# Fitting a helical minibinder to an XRE-family helix-turn-helix domain

The binder covered a mostly helical surface near the target's C-terminus, where leucine, valine, proline and phenylalanine side chains lay among positively charged lysines and arginines. The target was the XRE-family helix-turn-helix domain of a DNA-binding transcriptional regulator from Promicromonospora thailandica.

Target sequence: MGMEQQTVGGETVTLAEYVDLKRRRRSLTWEQLATVVGVRYETLVEWRKENWGPIRLKQAVVLAKALDMDPRRFFEDAA

Starting binder, 70 residues: MSKREAKIALLKQYIAMTIEDLEETKREMAATSDSRELEELQEIYDLLTIVHEYLIKKKEEEEKELAKEQ

Computed backbone of the complex, before any changes:
Amino acid sequence: MGMEQQTVGGETVTLAEYVDLKRRRRSLTWEQLATVVGVRYETLVEWRKENWGPIRLKQAVVLAKALDMDPRRFFEDAA
Amino acid sequence: MSKREAKIALLKQYIAMTIEDLEETKREMAATSDSRELEELQEIYDLLTIVHEYLIKKKEEEEKELAKEQ
Repeated sequence: MGMEQQTVGGETVTLAEYVDLKRRRRSLTWEQLATVVGVRYETLVEWRKENWGPIRLKQAVVLAKALDMDPRRFFEDAA
Repeated sequence: MSKREAKIALLKQYIAMTIEDLEETKREMAATSDSRELEELQEIYDLLTIVHEYLIKKKEEEEKELAKEQ
């Protein structure tokens, strides 16, 4: 049904949980991801706390590329 | 303004942002001769295009629903 919502242990995951899952599957630290996106680690921490809501469009695309995920996931709740 | 109208306005804002990002990426591609950088920029451009088309599709869906309500 919800193609881009991951079910983990029978639960629907948030975007933040899904991003964390993809990061761990690729064995990347949050520091390495911050470097790839071109932001400070603290900026990434803020985005995670806000379920990636403050992420800018181009930065979301760069992050999605690094994690091999669909960048449209960051905009599914465009409301 | 209704919730649907507010969502359409937000989608228009995101679409304008994707257009700006696509144009910026094209300028970056034109400004470099490094083949590795060009390849990375092309991948970013392709992903931005996917998001752009998605946002347009979503906006059109909301506009169609709004028309039914009016």

All structures and outcomes here were computed rather than measured, with each effect resting on how a predicted interface was rated.

The binder's first helix ran past target L57, K58, A78 and A79, while its second lay across target V61, V62, K65, P71, R72 and F75. Each trial placed one or more substitutions in the template, meaning the best design up to that point, and was judged against it.

## The surface around target L57, V61 and K65

In trial 1, predicted affinity following L to D at position 47 decreased relative to the template. Binder L47 had rested against target V61, K65 and P71. Aspartate kept V61 and formed a salt bridge with K65, but lost P71. The charge pair apparently did not repay the loss of nonpolar packing, and leucine stayed.

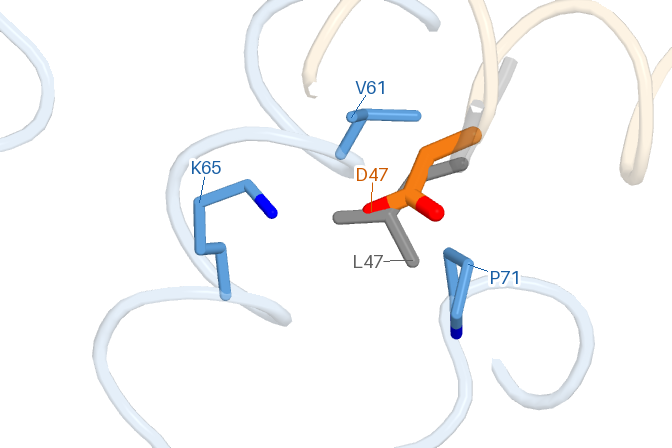
L to D at position 47 beside target V61, K65 and P71, with the old side chain gray, the new one orange and target residues blue. Here and below, any dashes link polar atoms that lie close in one sampled model; the discussion ignores those that don't recur across predictions.

Trial 2 flagged T to S at position 18 as a design predicted to bind far more tightly than the template. Both side chains touched target L57. With serine, binder V51 also reached L57, while binder I44 lost target K58. Removing threonine's methyl group may have let the helices settle better around L57. S18 was carried forward.

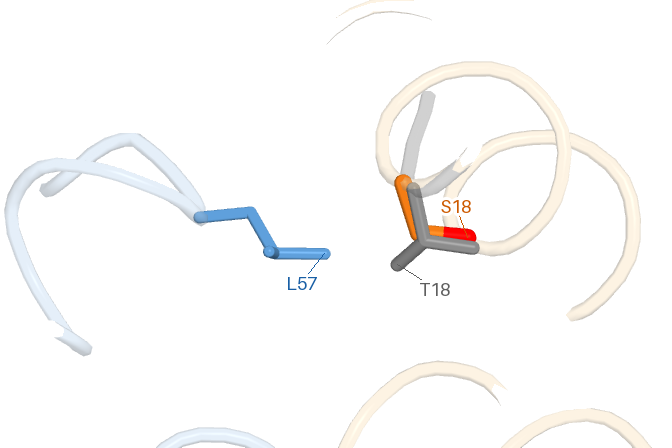
T to S at position 18, with target L57.

Trial 3, E to A at position 24 with L to N at position 47, was worth a look because it greatly impaired predicted binding. Alanine gave up the salt bridge to target K58. Asparagine still touched target V61 and P71 but not K65, and binder S18 lost target L57. A polar amide plausibly suited this nonpolar patch poorly, though the two effects could not be separated. Neither substitution was kept.

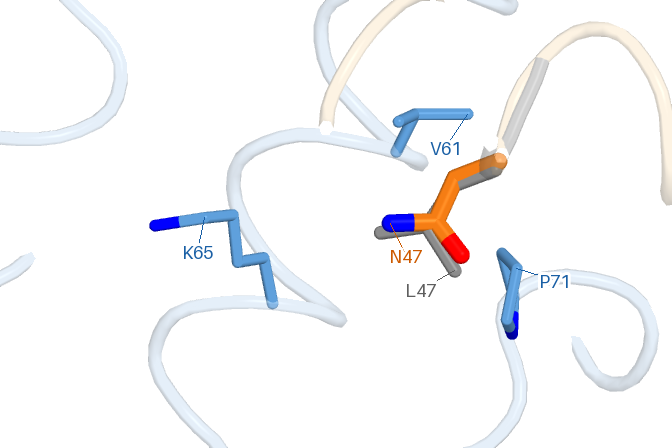
L to N at position 47, with target V61, K65 and P71.

Trial 4 combined K to F at position 7, T to S at position 25, I to W at position 44 and L to S at position 47, and seemed strongly unfavorable to modelled binding. In the template, K7 had touched target A78 and A79, T25 had hydrogen-bonded to target K58, I44 had met target V62, and L47 had filled its usual patch. The variant could not be placed reliably on the target, so its contacts offered no explanation, and it was dropped.

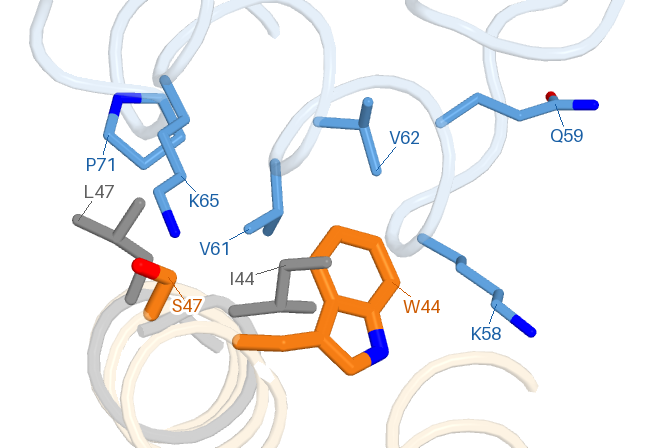
I to W at position 44 and L to S at position 47, with target K58, Q59, V61, V62, K65 and P71.

## The target's C-terminal end

In trial 5, introducing K to A at position 58 and E to N at position 62 into the binder raised its predicted affinity. Neither original residue had made lasting contact with the target. The new A58 sat against target A79, N62 grazed the same residue, and binder Y54 picked up target F75, as in the starting design. Smaller, uncharged side chains may have accommodated the target's end more easily. Both entered the template, with the credit shared.

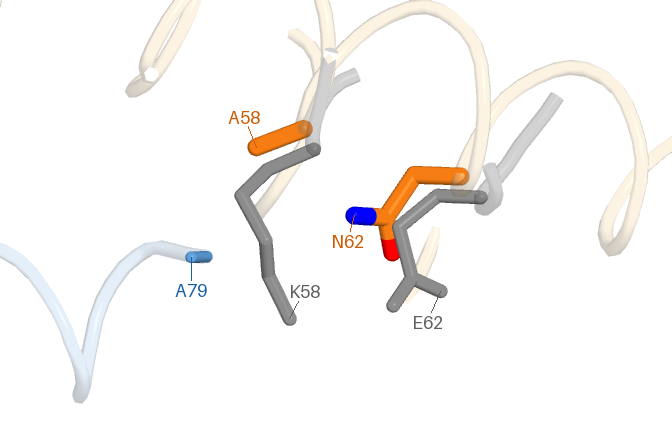
K to A at binder position 58 and E to N at position 62, with target A79.

In this binder, trial 6's Y to H at position 14 and I to F at position 44 sharply reduced predicted binding. Histidine kept tyrosine's contact with target F75 but lost A78. Phenylalanine pressed against target K58, V61 and V62, which isoleucine had only brushed. Binder L55 gained target F75, but binder S18, T25 and E43 lost contacts with target L57, K58 and K65, respectively. The bulky ring may have displaced its neighbors, although histidine could also have contributed. The template stood.

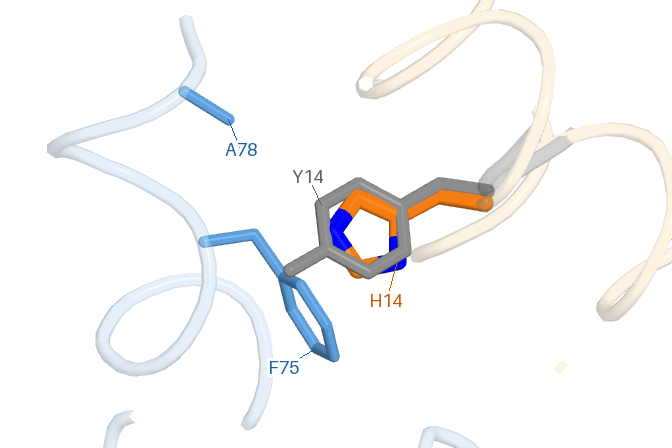
Y to H at position 14, with target F75 and A78.

In trial 7, predicted affinity following Y to L at position 14 was maintained. Like histidine, leucine held target F75 and let go of A78. This suggested that neither the aromatic ring nor its A78 contact was essential. With no clear gain, the template kept tyrosine.

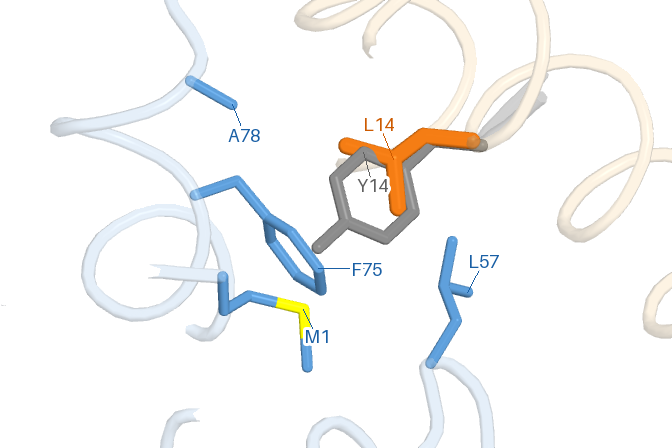
Y to L at position 14, with target M1, L57, F75 and A78.

Trial 8 flagged Y to E at position 54 as far looser than the template in the prediction. Tyrosine had spanned target R72, F75 and A79, whereas glutamate reached only R72, forming a salt bridge. Binder K7 and T25 also lost their hydrogen bonds to the target, and S18 lost target L57. As at position 47, a complementary charge appeared to be a poor trade for broad packing, and Y54 stayed.

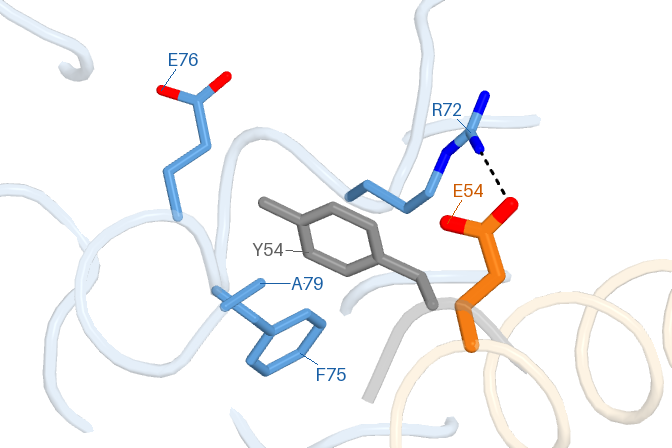
Y to E at position 54, with target R72, F75, E76 and A79.

## Along the binder's two helices

Trial 9, T to V at position 49, was worth a look because it did not move predicted binding. Neither residue made steady contact with the target, so exchanging a hydroxyl for a methyl group presumably left the interface alone. Threonine remained.

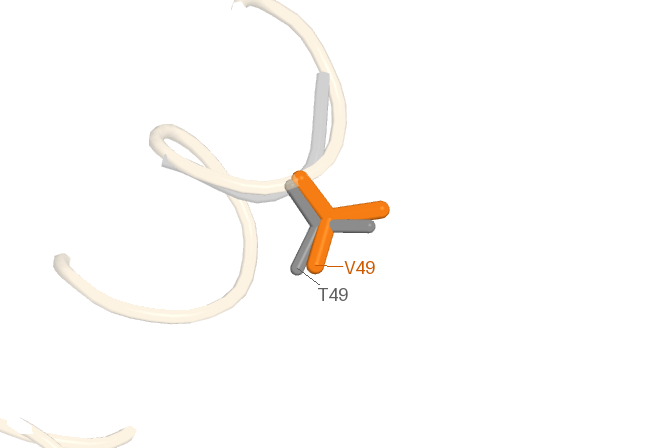
T to V at position 49, with no target residue near enough to draw.

In trial 10, L to V at position 48 seemed inconsequential for modelled binding. Leucine had touched target V61, and valine touched both V61 and L57. The site apparently accepted a smaller hydrophobic residue, but the added contact brought no clear benefit, and L48 was retained.

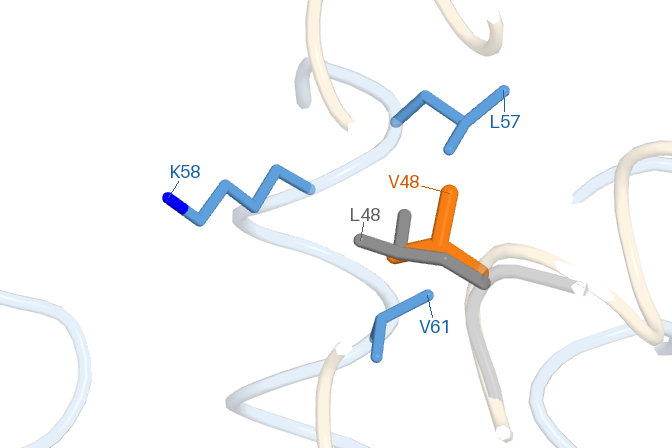
L to V at position 48, with target L57, K58 and V61.

In trial 11, introducing E to K at position 65 of the binder kept its predicted affinity about level. Neither side chain engaged the target from this far end of the second helix, which probably explained why a charge reversal was tolerated. The template was unchanged.

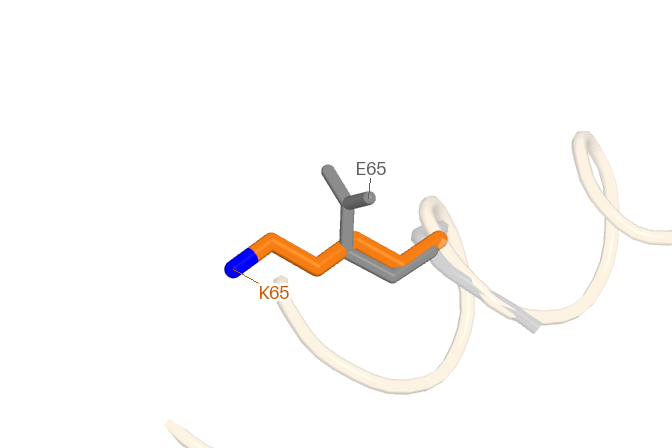
E to K at binder position 65, with no target residue near enough to draw.

In trial 12, K to R at position 7 did not appreciably alter predicted binding. Lysine's hydrogen bond to the backbone of target A79 gave way to arginine lying against target A78. The two long, positive side chains seemed to serve about equally well, and K7 stayed.

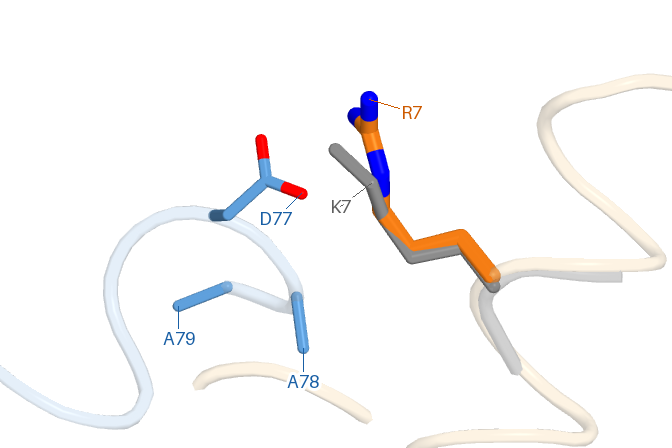
K to R at position 7, with target D77, A78 and A79.

In trial 13, predicted affinity following L to V at position 47 fell steeply. Valine retained target V61 but lost K65 and P71. Binder M17 and I44 gained target R56 and K58, respectively, but the hydrogen bonds from K7 and T25 disappeared, as did Y54's contact with target F75. Hydrophobic character alone was evidently insufficient, and the site seemed to need leucine's reach too. L47 remained.

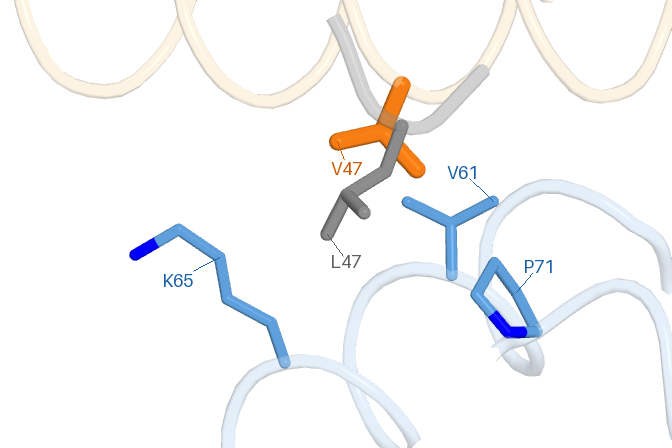
L to V at position 47, with target V61, K65 and P71.

Trial 14 flagged L to Y at position 55 as a design expected to bind far more loosely. Leucine had only skimmed target L57 and F75. Tyrosine lay against F75 and binder L48 gained L57, but binder Y14 and Y54 both lost F75. The new ring may have crowded out F75's existing partners, and it was not kept.

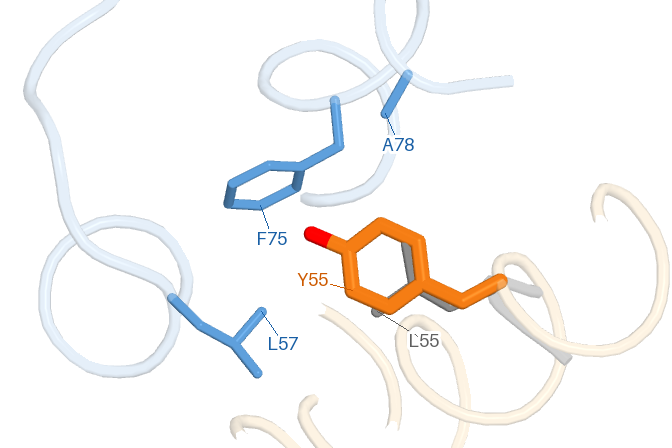
L to Y at position 55, with target L57, F75 and A78.

## Target K58 and the interface rim

Trial 15, T to R at position 25, was worth a look because it impaired predicted binding. Threonine's hydrogen bond to target K58 was replaced by a positive charge close to that lysine. Binder D21 lost its hydrogen bond to the K58 backbone, E24 its salt bridge, and S18 its contact with target L57. Repulsion plausibly outweighed the new packing of binder I44 against target V61 and K65, and of L48 against target L57. T25 stayed.

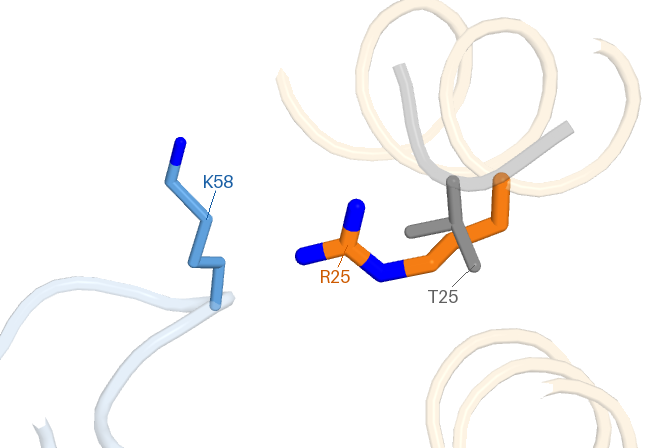
T to R at position 25, with target K58.

Trial 16 combined Y to L at position 14, M to Q at position 17, E to I at position 37 and E to D at position 40, and seemed favorable to modelled binding. L14 kept target F75 and exchanged A78 for L57. Q17 preserved methionine's packing against target L57 and added a hydrogen bond to its backbone. Position 37 stayed clear of the target, D40 kept glutamate's salt bridge with target K65, and binder I44 gained contact with that lysine.

The new hydrogen bond was an appealing explanation, since L14 alone had been neutral, but no variant isolated it. All four substitutions entered the template.

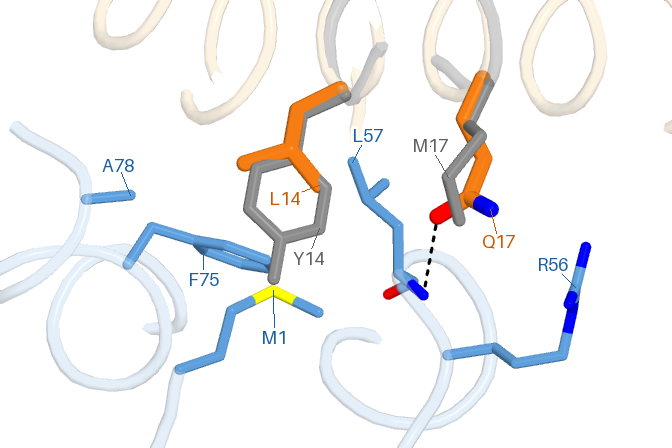
Y to L at position 14 and M to Q at position 17, with target M1, R56, L57, F75 and A78.

In trial 17, introducing K to Q at position 7, S to N at position 18, L to A at position 48 and L to F at position 55 greatly lowered predicted affinity. Q7 traded lysine's contacts with target A78 and A79 for backbone hydrogen bonds to D77 and A78. N18 still met target L57, A48 scarcely reached target V61, and F55 moved onto target F75. Binder L14 lost F75, and T25 lost its bond to target K58. This echoed the possible crowding in trial 14, but no single substitution could be blamed, and none was kept.

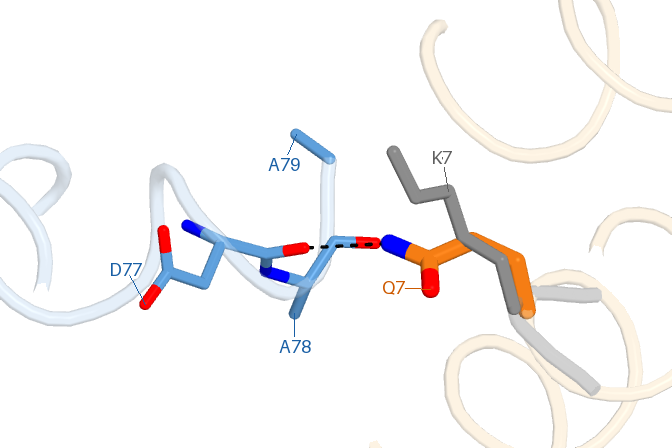
K to Q at position 7, with target D77, A78 and A79.

In trial 18, E to I at position 24 left predicted binding essentially unaltered. The salt bridge to target K58 dwindled to a glancing contact, perhaps tolerated because binder D21, T25 and E28 also engaged that lysine. E24 was retained.

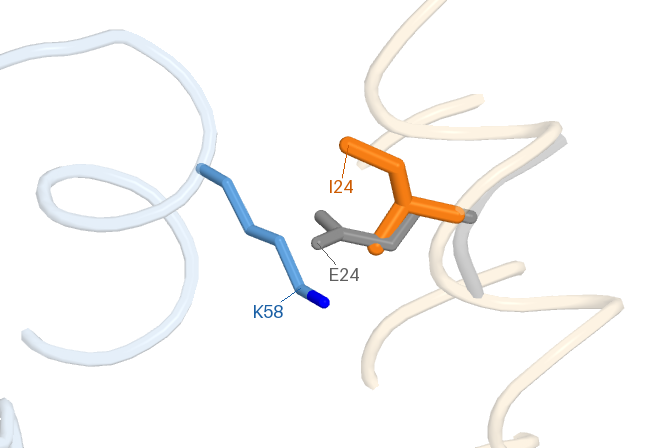
E to I at position 24, with target K58.

## The whole interface

The best design came from trial 16 and was predicted to bind far better than the start. It carried S18 from trial 2, A58 and N62 from trial 5, and L14, Q17, I37 and D40 from trial 16.

Final binder: MSKREAKIALLKQLIAQSIEDLEETKREMAATSDSRILEDLQEIYDLLTIVHEYLIKAKEENEKELAKEQ

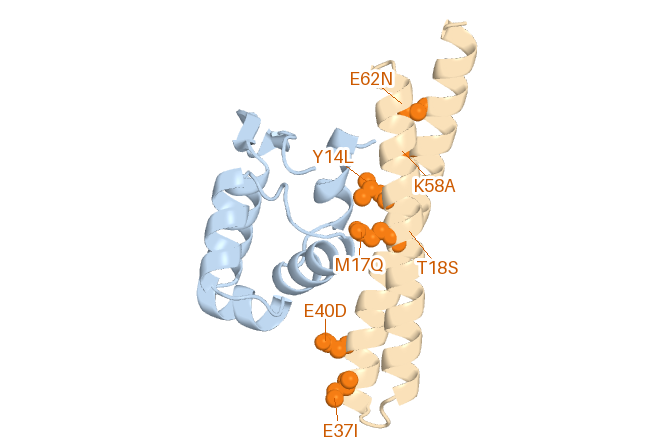
The final complex, with the target pale blue, the binder pale orange and side chains that differ from the start as orange spheres.

The predictions favored a closely fitted nonpolar center, with leucine at binder position 47 spanning target V61, K65 and P71, and tyrosine at 54 covering target R72, F75 and A79. Beside target L57, they strongly preferred serine to threonine at 18. Position 14 accepted leucine or tyrosine, and 48 accepted leucine or valine.

Around that center, the favored design offered acidic or hydroxyl groups to target K58 from positions 21, 24, 25 and 28, although the charge at 24 was dispensable, and acids to target K65 from 40 and 43. Lysine or arginine served at 7. Glutamine at 17 and alanine at binder position 58 were favored only as parts of combinations.

The predictions argued against shortening position 47 or making it polar, trading broad packing for a salt bridge at 47 or 54, placing a positive charge at 25, and adding an aromatic ring at 55. Large rings at 44 also deserved caution, though they were tried only alongside other substitutions.